# Side-chain substitutions in a minibinder against a DUF305 protein

An arginine projects from one helix of the DUF305 domain-containing protein from Pseudomonadota, placing a positive charge beside a patch of leucine, isoleucine and methionine. This surface and a neighbouring helix rich in small residues form the target site for a 70-residue minibinder. All structures and binding effects described here are computed estimates that only experiment could confirm.

Target sequence: MKTIRQAAAALTLGALMIAAPASAEPMKGHGDHDMVMHHMHVMILHASEMAAEGGNLLMLGDMGMAPGVDEQTRHHGAMMLDGAEKVLNEVIDSPTMAAMHKAGMSPEQSKEMAYVHDLAQSVRRTIALIRAMPKVKPMAMEGMSH

Starting binder: MKETISELAQRLQELAEDPSDEDNVKEATKILNEQTDRAEEAKDSDEDGMSIFMIVFFALYLMIRMLRRS

Predicted complex (target, then binder):
Amino acid sequence: MKTIRQAAAALTLGALMIAAPASAEPMKGHGDHDMVMHHMHVMILHASEMAAEGGNLLMLGDMGMAPGVDEQTRHHGAMMLDGAEKVLNEVIDSPTMAAMHKAGMSPEQSKEMAYVHDLAQSVRRTIALIRAMPKVKPMAMEGMSH
Amino acid sequence: MKETISELAQRLQELAEDPSDEDNVKEATKILNEQTDRAEEAKDSDEDGMSIFMIVFFALYLMIRMLRRS
């Protein structure tokens, strides 16, 4: 079954890639712009990690390995995607970043802010696709011969 | 457009050789967008949804890895 094999591979790859924790000491910049950009990167990283884990839970629930529990697993995955999307919306619609833009920015600061917005929007768009594609079918009985 | 997950990983691994390089992080963002576009097109063409999910998920994980290093 191509679909089950691909779901298992994605779960394995995801688990391996998420193993390392994020850095605990965030503050490196000295200006207001640098500090805001560091916080936005951390928020986007956190949202991306929640989206990946939520997507993992959706795939796990879609595998159909635990009848009666699979819906709870998918529900929790969906809740993690909701949280990730909320964080990304707060980055994209940040009043602080809007105020910085209005006050004027150097060409390099404008480029950095555009990058942050672009990244946040890309992850949000990815979340929408993850929600729309629960295509993993329950593990079929014909594929479980041991 | 039949780029495999192994080929995509190789492209992103080459970008990760200098994770402090701002241009490499931007290229990873571009790759995420490209894979999202590819997934949306495949959804419209009634292709295998699991293949689409794998591509999007892989790109997202590689983006996370780049962000942790930057």

The binder's second helix runs along target Y115, L119, S122, R125 and L129. Its largely hydrophobic third helix covers the target from L45 to M59 and reaches the N-terminal segment. Each mutant is compared with the parent sequence, meaning the best design up to that point.

## The arginine and its surroundings

The first mutant combines N33D, T36V and M54I and is predicted to be damaging, with no reliable binding arrangement found. In the parent, N33 hydrogen-bonds to target S122, T36 rests against target R125 and L129, and M54 meets target Q6 and A10. The substitutions add a charge, remove a hydroxyl and introduce a branched side chain, but their effects cannot be separated.

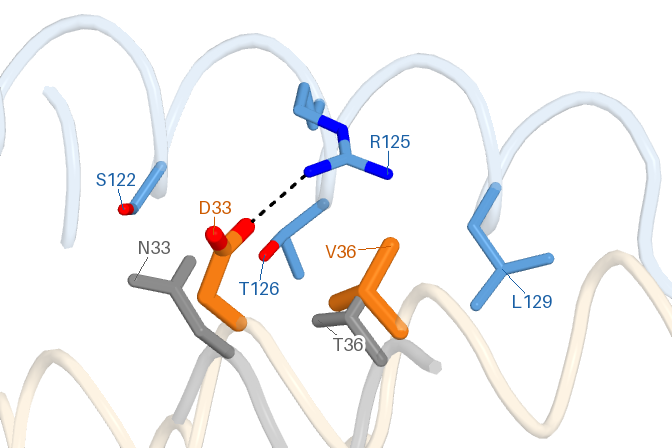
T36V and N33D near target S122, R125 and L129, with old side chains in gray, new ones in orange and target residues in blue. Only one of the repeated predictions is pictured each time, with dashes for its possible hydrogen bonds; the text goes by what most predictions agree on, which may be fewer bonds.

D37E with D48P is expected to hurt, and the complex becomes uncertain. Binder D37 forms a salt bridge with target R125, and glutamate keeps that charge on a longer arm. Binder D48 lies in the loop before the third helix without a steady target contact, so proline might act through the backbone. Either could be responsible.

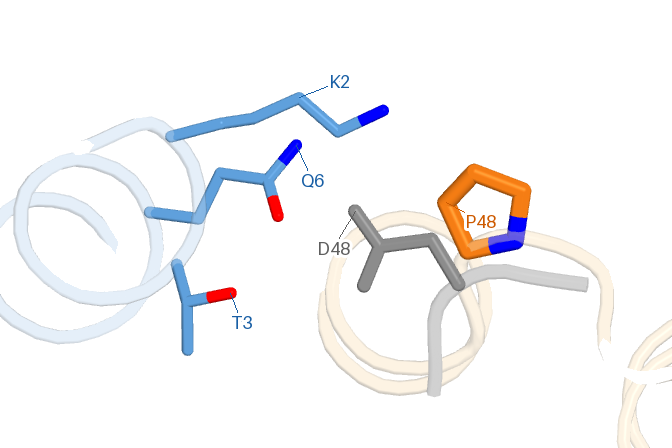
D48P near target K2, T3 and Q6.

With V56Y alone, the modelled interface deteriorates until the binder cannot be placed with confidence. The parent's valine sits against target I130. A tyrosine ring is probably too large for the space between the helices here.

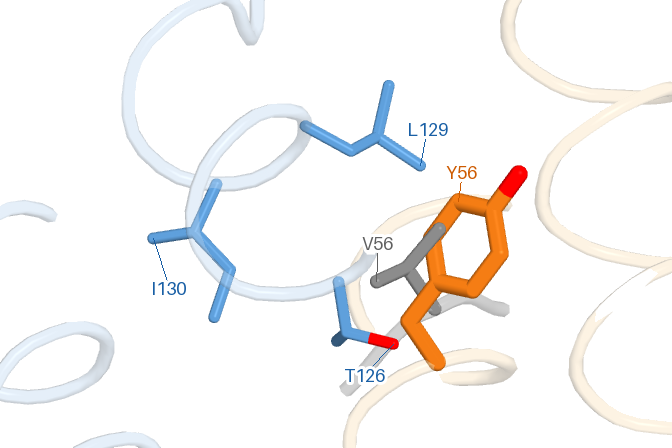
V56Y beside target T126, L129 and I130.

K26Y is predicted to be tolerated, without an advantage. Both lysine and tyrosine lie against target Y115, so pairing two aromatic rings apparently adds little. Elsewhere, binder M50 loses target V136. The starting design remains the parent sequence.

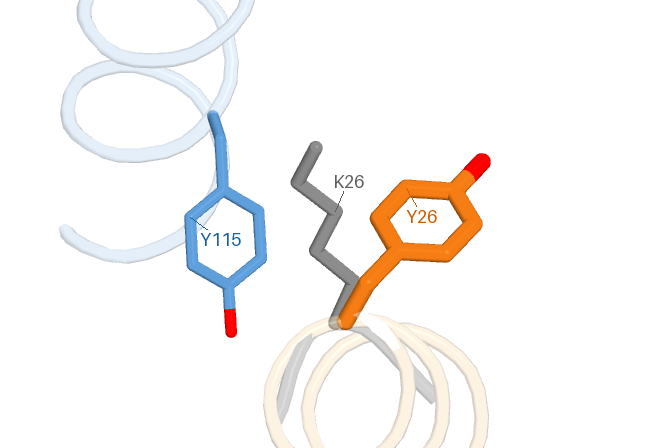
K26Y beside target Y115.

For F57L with M63L, the predicted effect is neutral, and neither is kept. Binder F57 spreads across target A52, G55, N56 and M59, whereas leucine only grazes target N56 and I130. L63 preserves the methionine's contact with target L119. Binder M54 gains target M59, while binder L32 and M50 lose target S122 and T3, respectively. The full phenylalanine footprint seems dispensable.

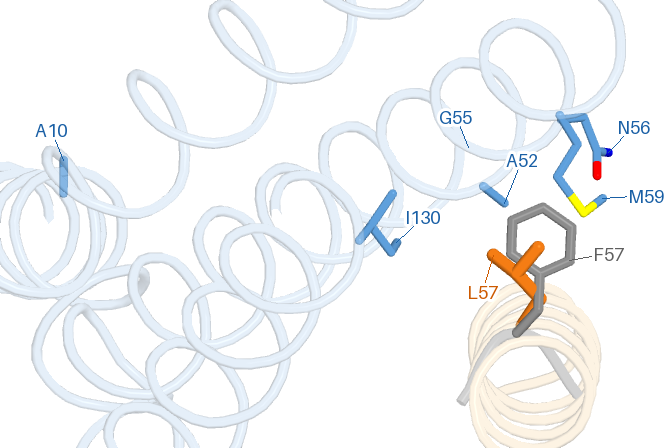
F57L among target A52, G55, N56, M59 and I130.

Taken alone, T36V leaves the modelled interface about as good as before and is not adopted. Valine has nearly the shape of threonine and meets the same target residues, R125 and L129, although binder I52 loses target M133 and binder L60 loses target A51. The hydroxyl appears unnecessary, which shifts suspicion in the first mutant towards N33D or M54I.

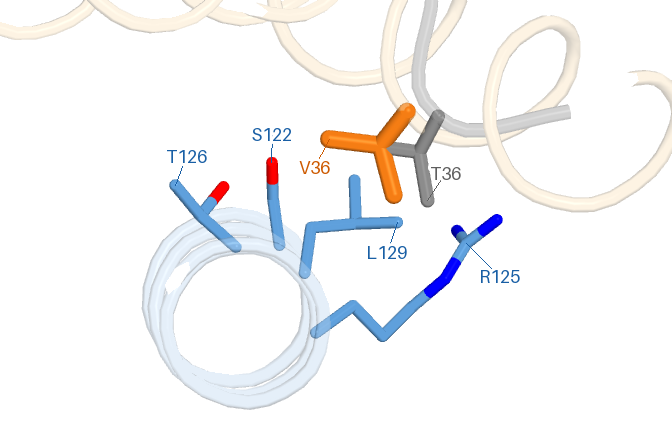
T36V beside target R125 and L129.

## The third helix and the loop before it

The predicted effect of M54I with I64L is negative, and no dependable complex emerges. In the parent, M54 touches target Q6 and A10, and I64 sits against target S48 and E49. Both substitutions preserve hydrophobicity while altering shape. M54I has now appeared in two unfavorable mutants, but never alone.

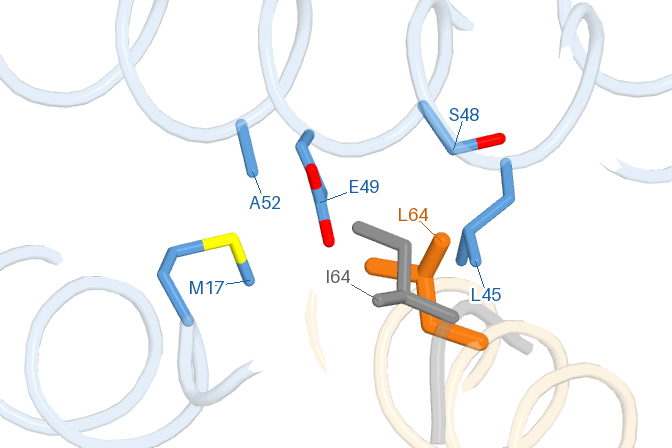
I64L near target L45, S48 and E49.

N33Y, L60Q and Y61M together are expected to hurt, leaving the binder's position unresolved. Binder L60 normally covers target A51 and A52, a nonpolar surface that should suit glutamine poorly. Binder Y61 touches target G14, I18 and A52 and hydrogen-bonds to target N56, a bond methionine is unlikely to replace. N33Y also removes the amide that bonds to target S122. Any of these could contribute.

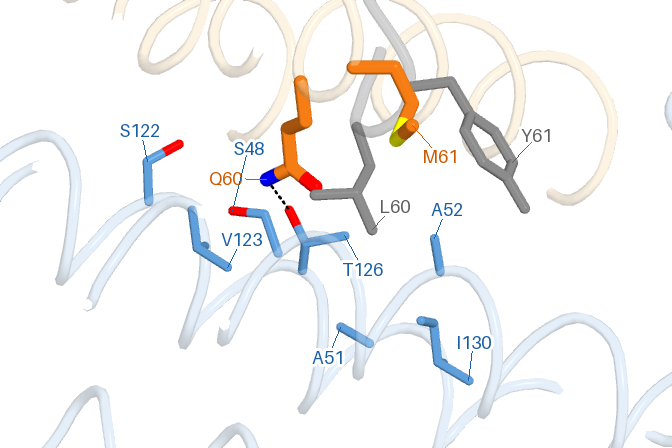
L60Q and Y61M near target S48, A51, A52 and T126.

The modelled interface also deteriorates with D48R, G49V and M50R, for which no trustworthy arrangement is found. In the parent, D48 has no steady partner, G49 brushes target K135, and M50 contacts target T3, A7 and V136. Two added positive charges and the loss of a flexible glycine could disturb the start of the third helix, its fit to the target, or both.

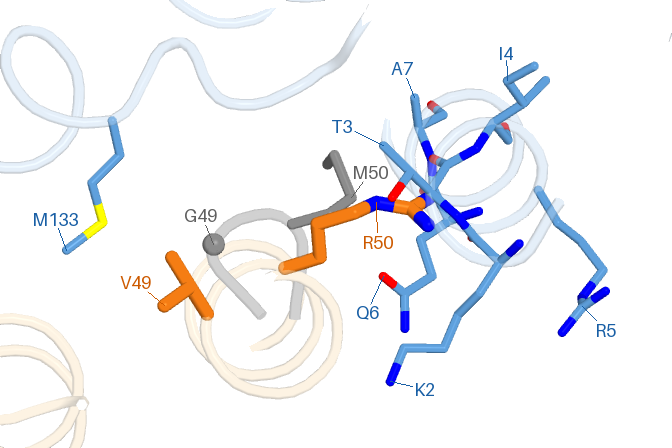
M50R and G49V near target T3, Q6, A7 and M133.

F57P is predicted to be damaging, to the point that the binding geometry is in doubt. It removes the ring covering target A52, G55, N56 and M59, but so did the tolerated mutant containing leucine. The likelier cause is proline itself, which lacks a backbone amide hydrogen and tends to kink a helix.

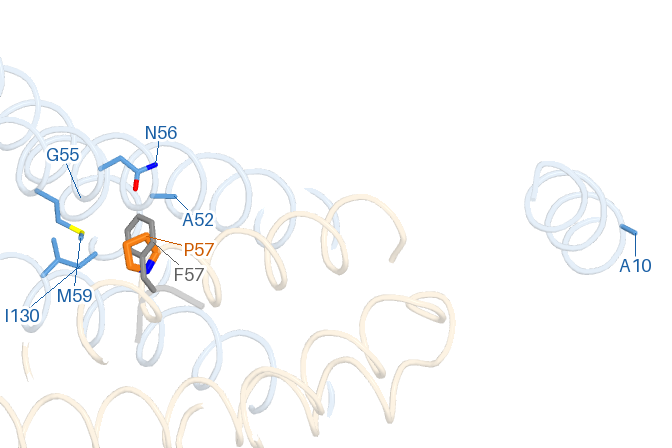
F57P near target A52, G55, N56 and M59.

The charge reversal R68E has a negative predicted effect and yields no credible complex. Binder R68 forms a salt bridge with target E49, hydrogen-bonds to the backbone of target I18, and lies against target I18 and L45. Glutamate cannot supply those polar interactions and would probably repel target E49.

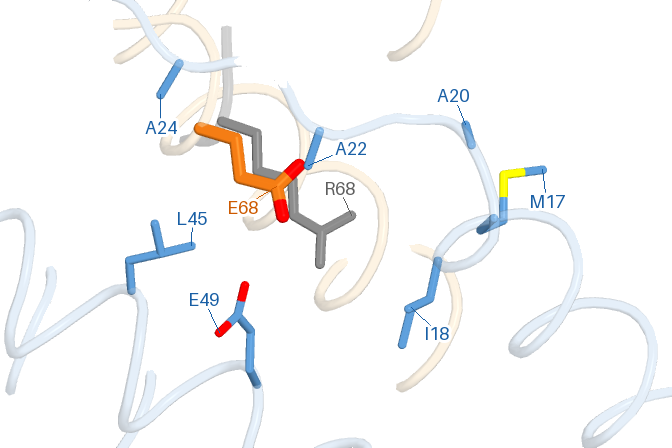
R68E near target I18, L45 and E49.

D48I by itself is expected to hurt, again without a well-defined complex. Contacts do not explain this, since binder D48 makes no steady one with the target. Aspartate often caps the start of a helix, and losing such a role would fit all three unfavorable mutants that replace it.

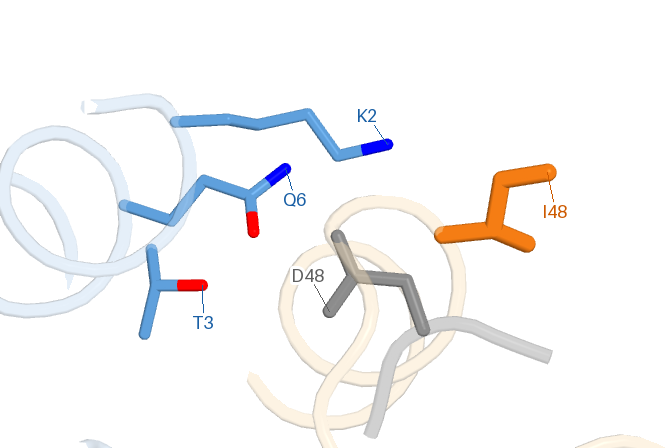
D48I near target K2, T3 and Q6.

## Along the two contacting helices

V25Q, F57M and F58K together are predicted to be advantageous, and this mutant becomes the parent sequence. Binder M57 keeps target A52 and G55 and reaches target I130, giving up target N56 and M59. Q25 only skims target Y115, which valine lay against, and K58 abandons the phenylalanine's contact with target L13. Binder F53 gains target K135 as binder M50 loses target T3. Flexible methionine may fit the hollow better, and polar residues may suit the interface margins, but no single substitution can be credited.

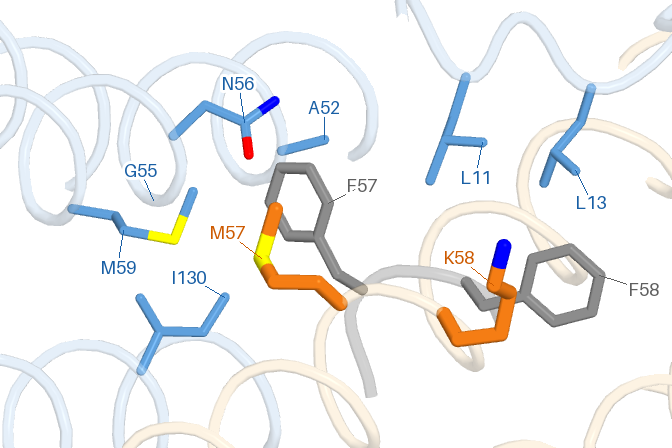
F57M and F58K near target L13, A52, G55 and I130.

In this new background, D37Q is expected to hurt and is set aside. The salt bridge to target R125 disappears, and glutamine finds no steady contact in its place. The binder shifts, and its F53 loses target K135. The short, charged aspartate probably helps hold the second helix in position.

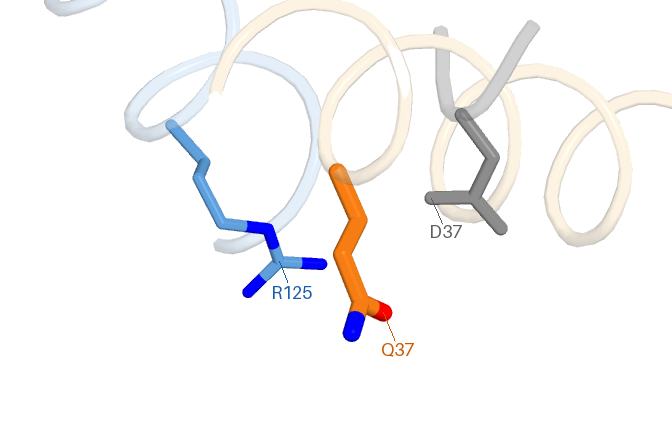
D37Q beside target R125.

With L32Y, the modelled interface improves greatly, and the substitution is carried forward. Tyrosine retains the leucine's contact with target S122 and adds a hydrogen bond to target T126. Binder T29 and K43 pick up target Y115 and M133, respectively, while binder M63 loses target L119. A ring tipped with a hydroxyl seems well matched to this stretch, where it can both fill space and reach a small polar side chain.

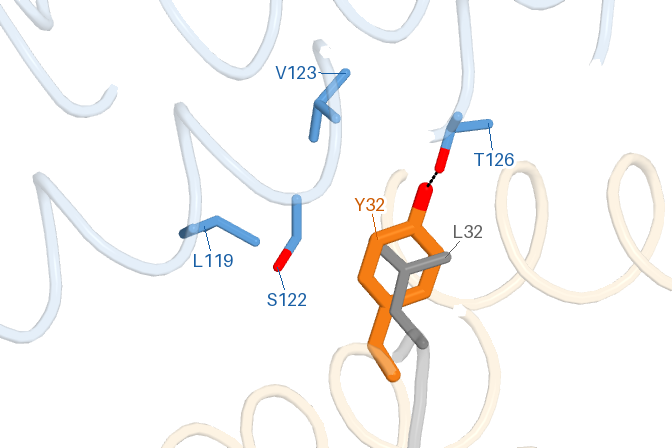
L32Y among target L119, S122, V123 and T126.

K26R with A28F is expected to help, and both enter the parent sequence. Neither new side chain contacts the target steadily, and before the substitution K26 only grazed target Y115 while A28 had no steady partner. The gains lie elsewhere: binder N33 hydrogen-bonds to target D118, binder V56 meets target L129, and binder M63 regains target L119. Binder T29 loses target Y115 and L119. The effect may be indirect, perhaps through the way the binder's own helices settle.

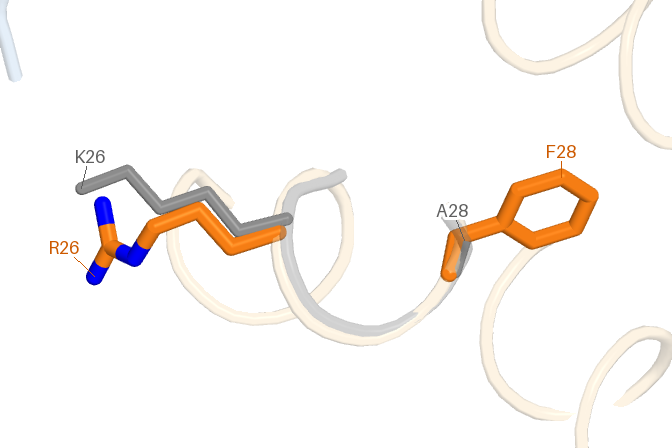
K26R and A28F, with no target residue close enough to be drawn.

E40I with R69E has a negative predicted effect, so the parent sequence stands. Binder E40 forms a salt bridge with target R125 and rests on target L129, whereas isoleucine scarcely reaches either. Binder position 69 has no steady contact before or after. New contacts, including a salt bridge from binder E22 to target K111, do not compensate, and the bond from binder N33 to target D118 is among those lost. Removing an acidic partner of the arginine is the most direct explanation, although R69E may contribute.

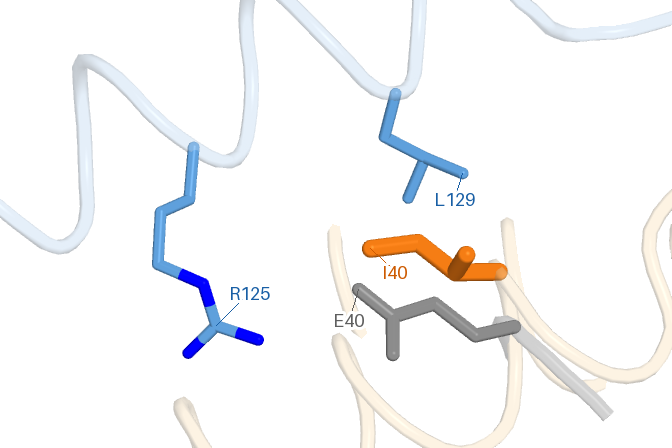
E40I beside target R125 and L129.

## What the target asks of a binder

The best design carries V25Q, K26R, A28F, L32Y, F57M and F58K. Its modelled interface is far better than that of the starting design and is predicted with confidence.

Final binder: MKETISELAQRLQELAEDPSDEDNQREFTKIYNEQTDRAEEAKDSDEDGMSIFMIVMKALYLMIRMLRRS

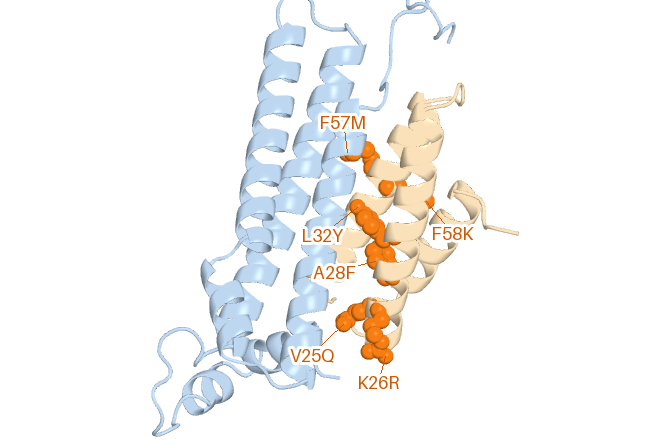
The final complex, with the target in pale blue, the binder in pale orange and side chains that differ from the start as orange spheres.

On the binder's second helix, the predictions favor acidic D37 and E40 around target R125, and a tyrosine at position 32 that reaches target T126. Binder N33 bonds to target D118 and S122 in the final model, while position 36 accepted either threonine or valine.

On the third helix, the favored surface is hydrophobic and closely fitted. Binder F53, V56, M57, L60 and I64 cover the target's small residues from S48 to G55, together with its L129 and I130. Binder Y61 supplies a hydrogen bond to target N56, and R68 a positive charge opposite target E49. Positions 25 and 58 can be polar, at least alongside M57.

The predictions argue against tyrosine's bulk at binder position 56, proline within the third helix, a negative charge at 68 and loss of charge at 37 or, less certainly, 40. They also favor keeping binder D48, even though it makes no steady contact with the target.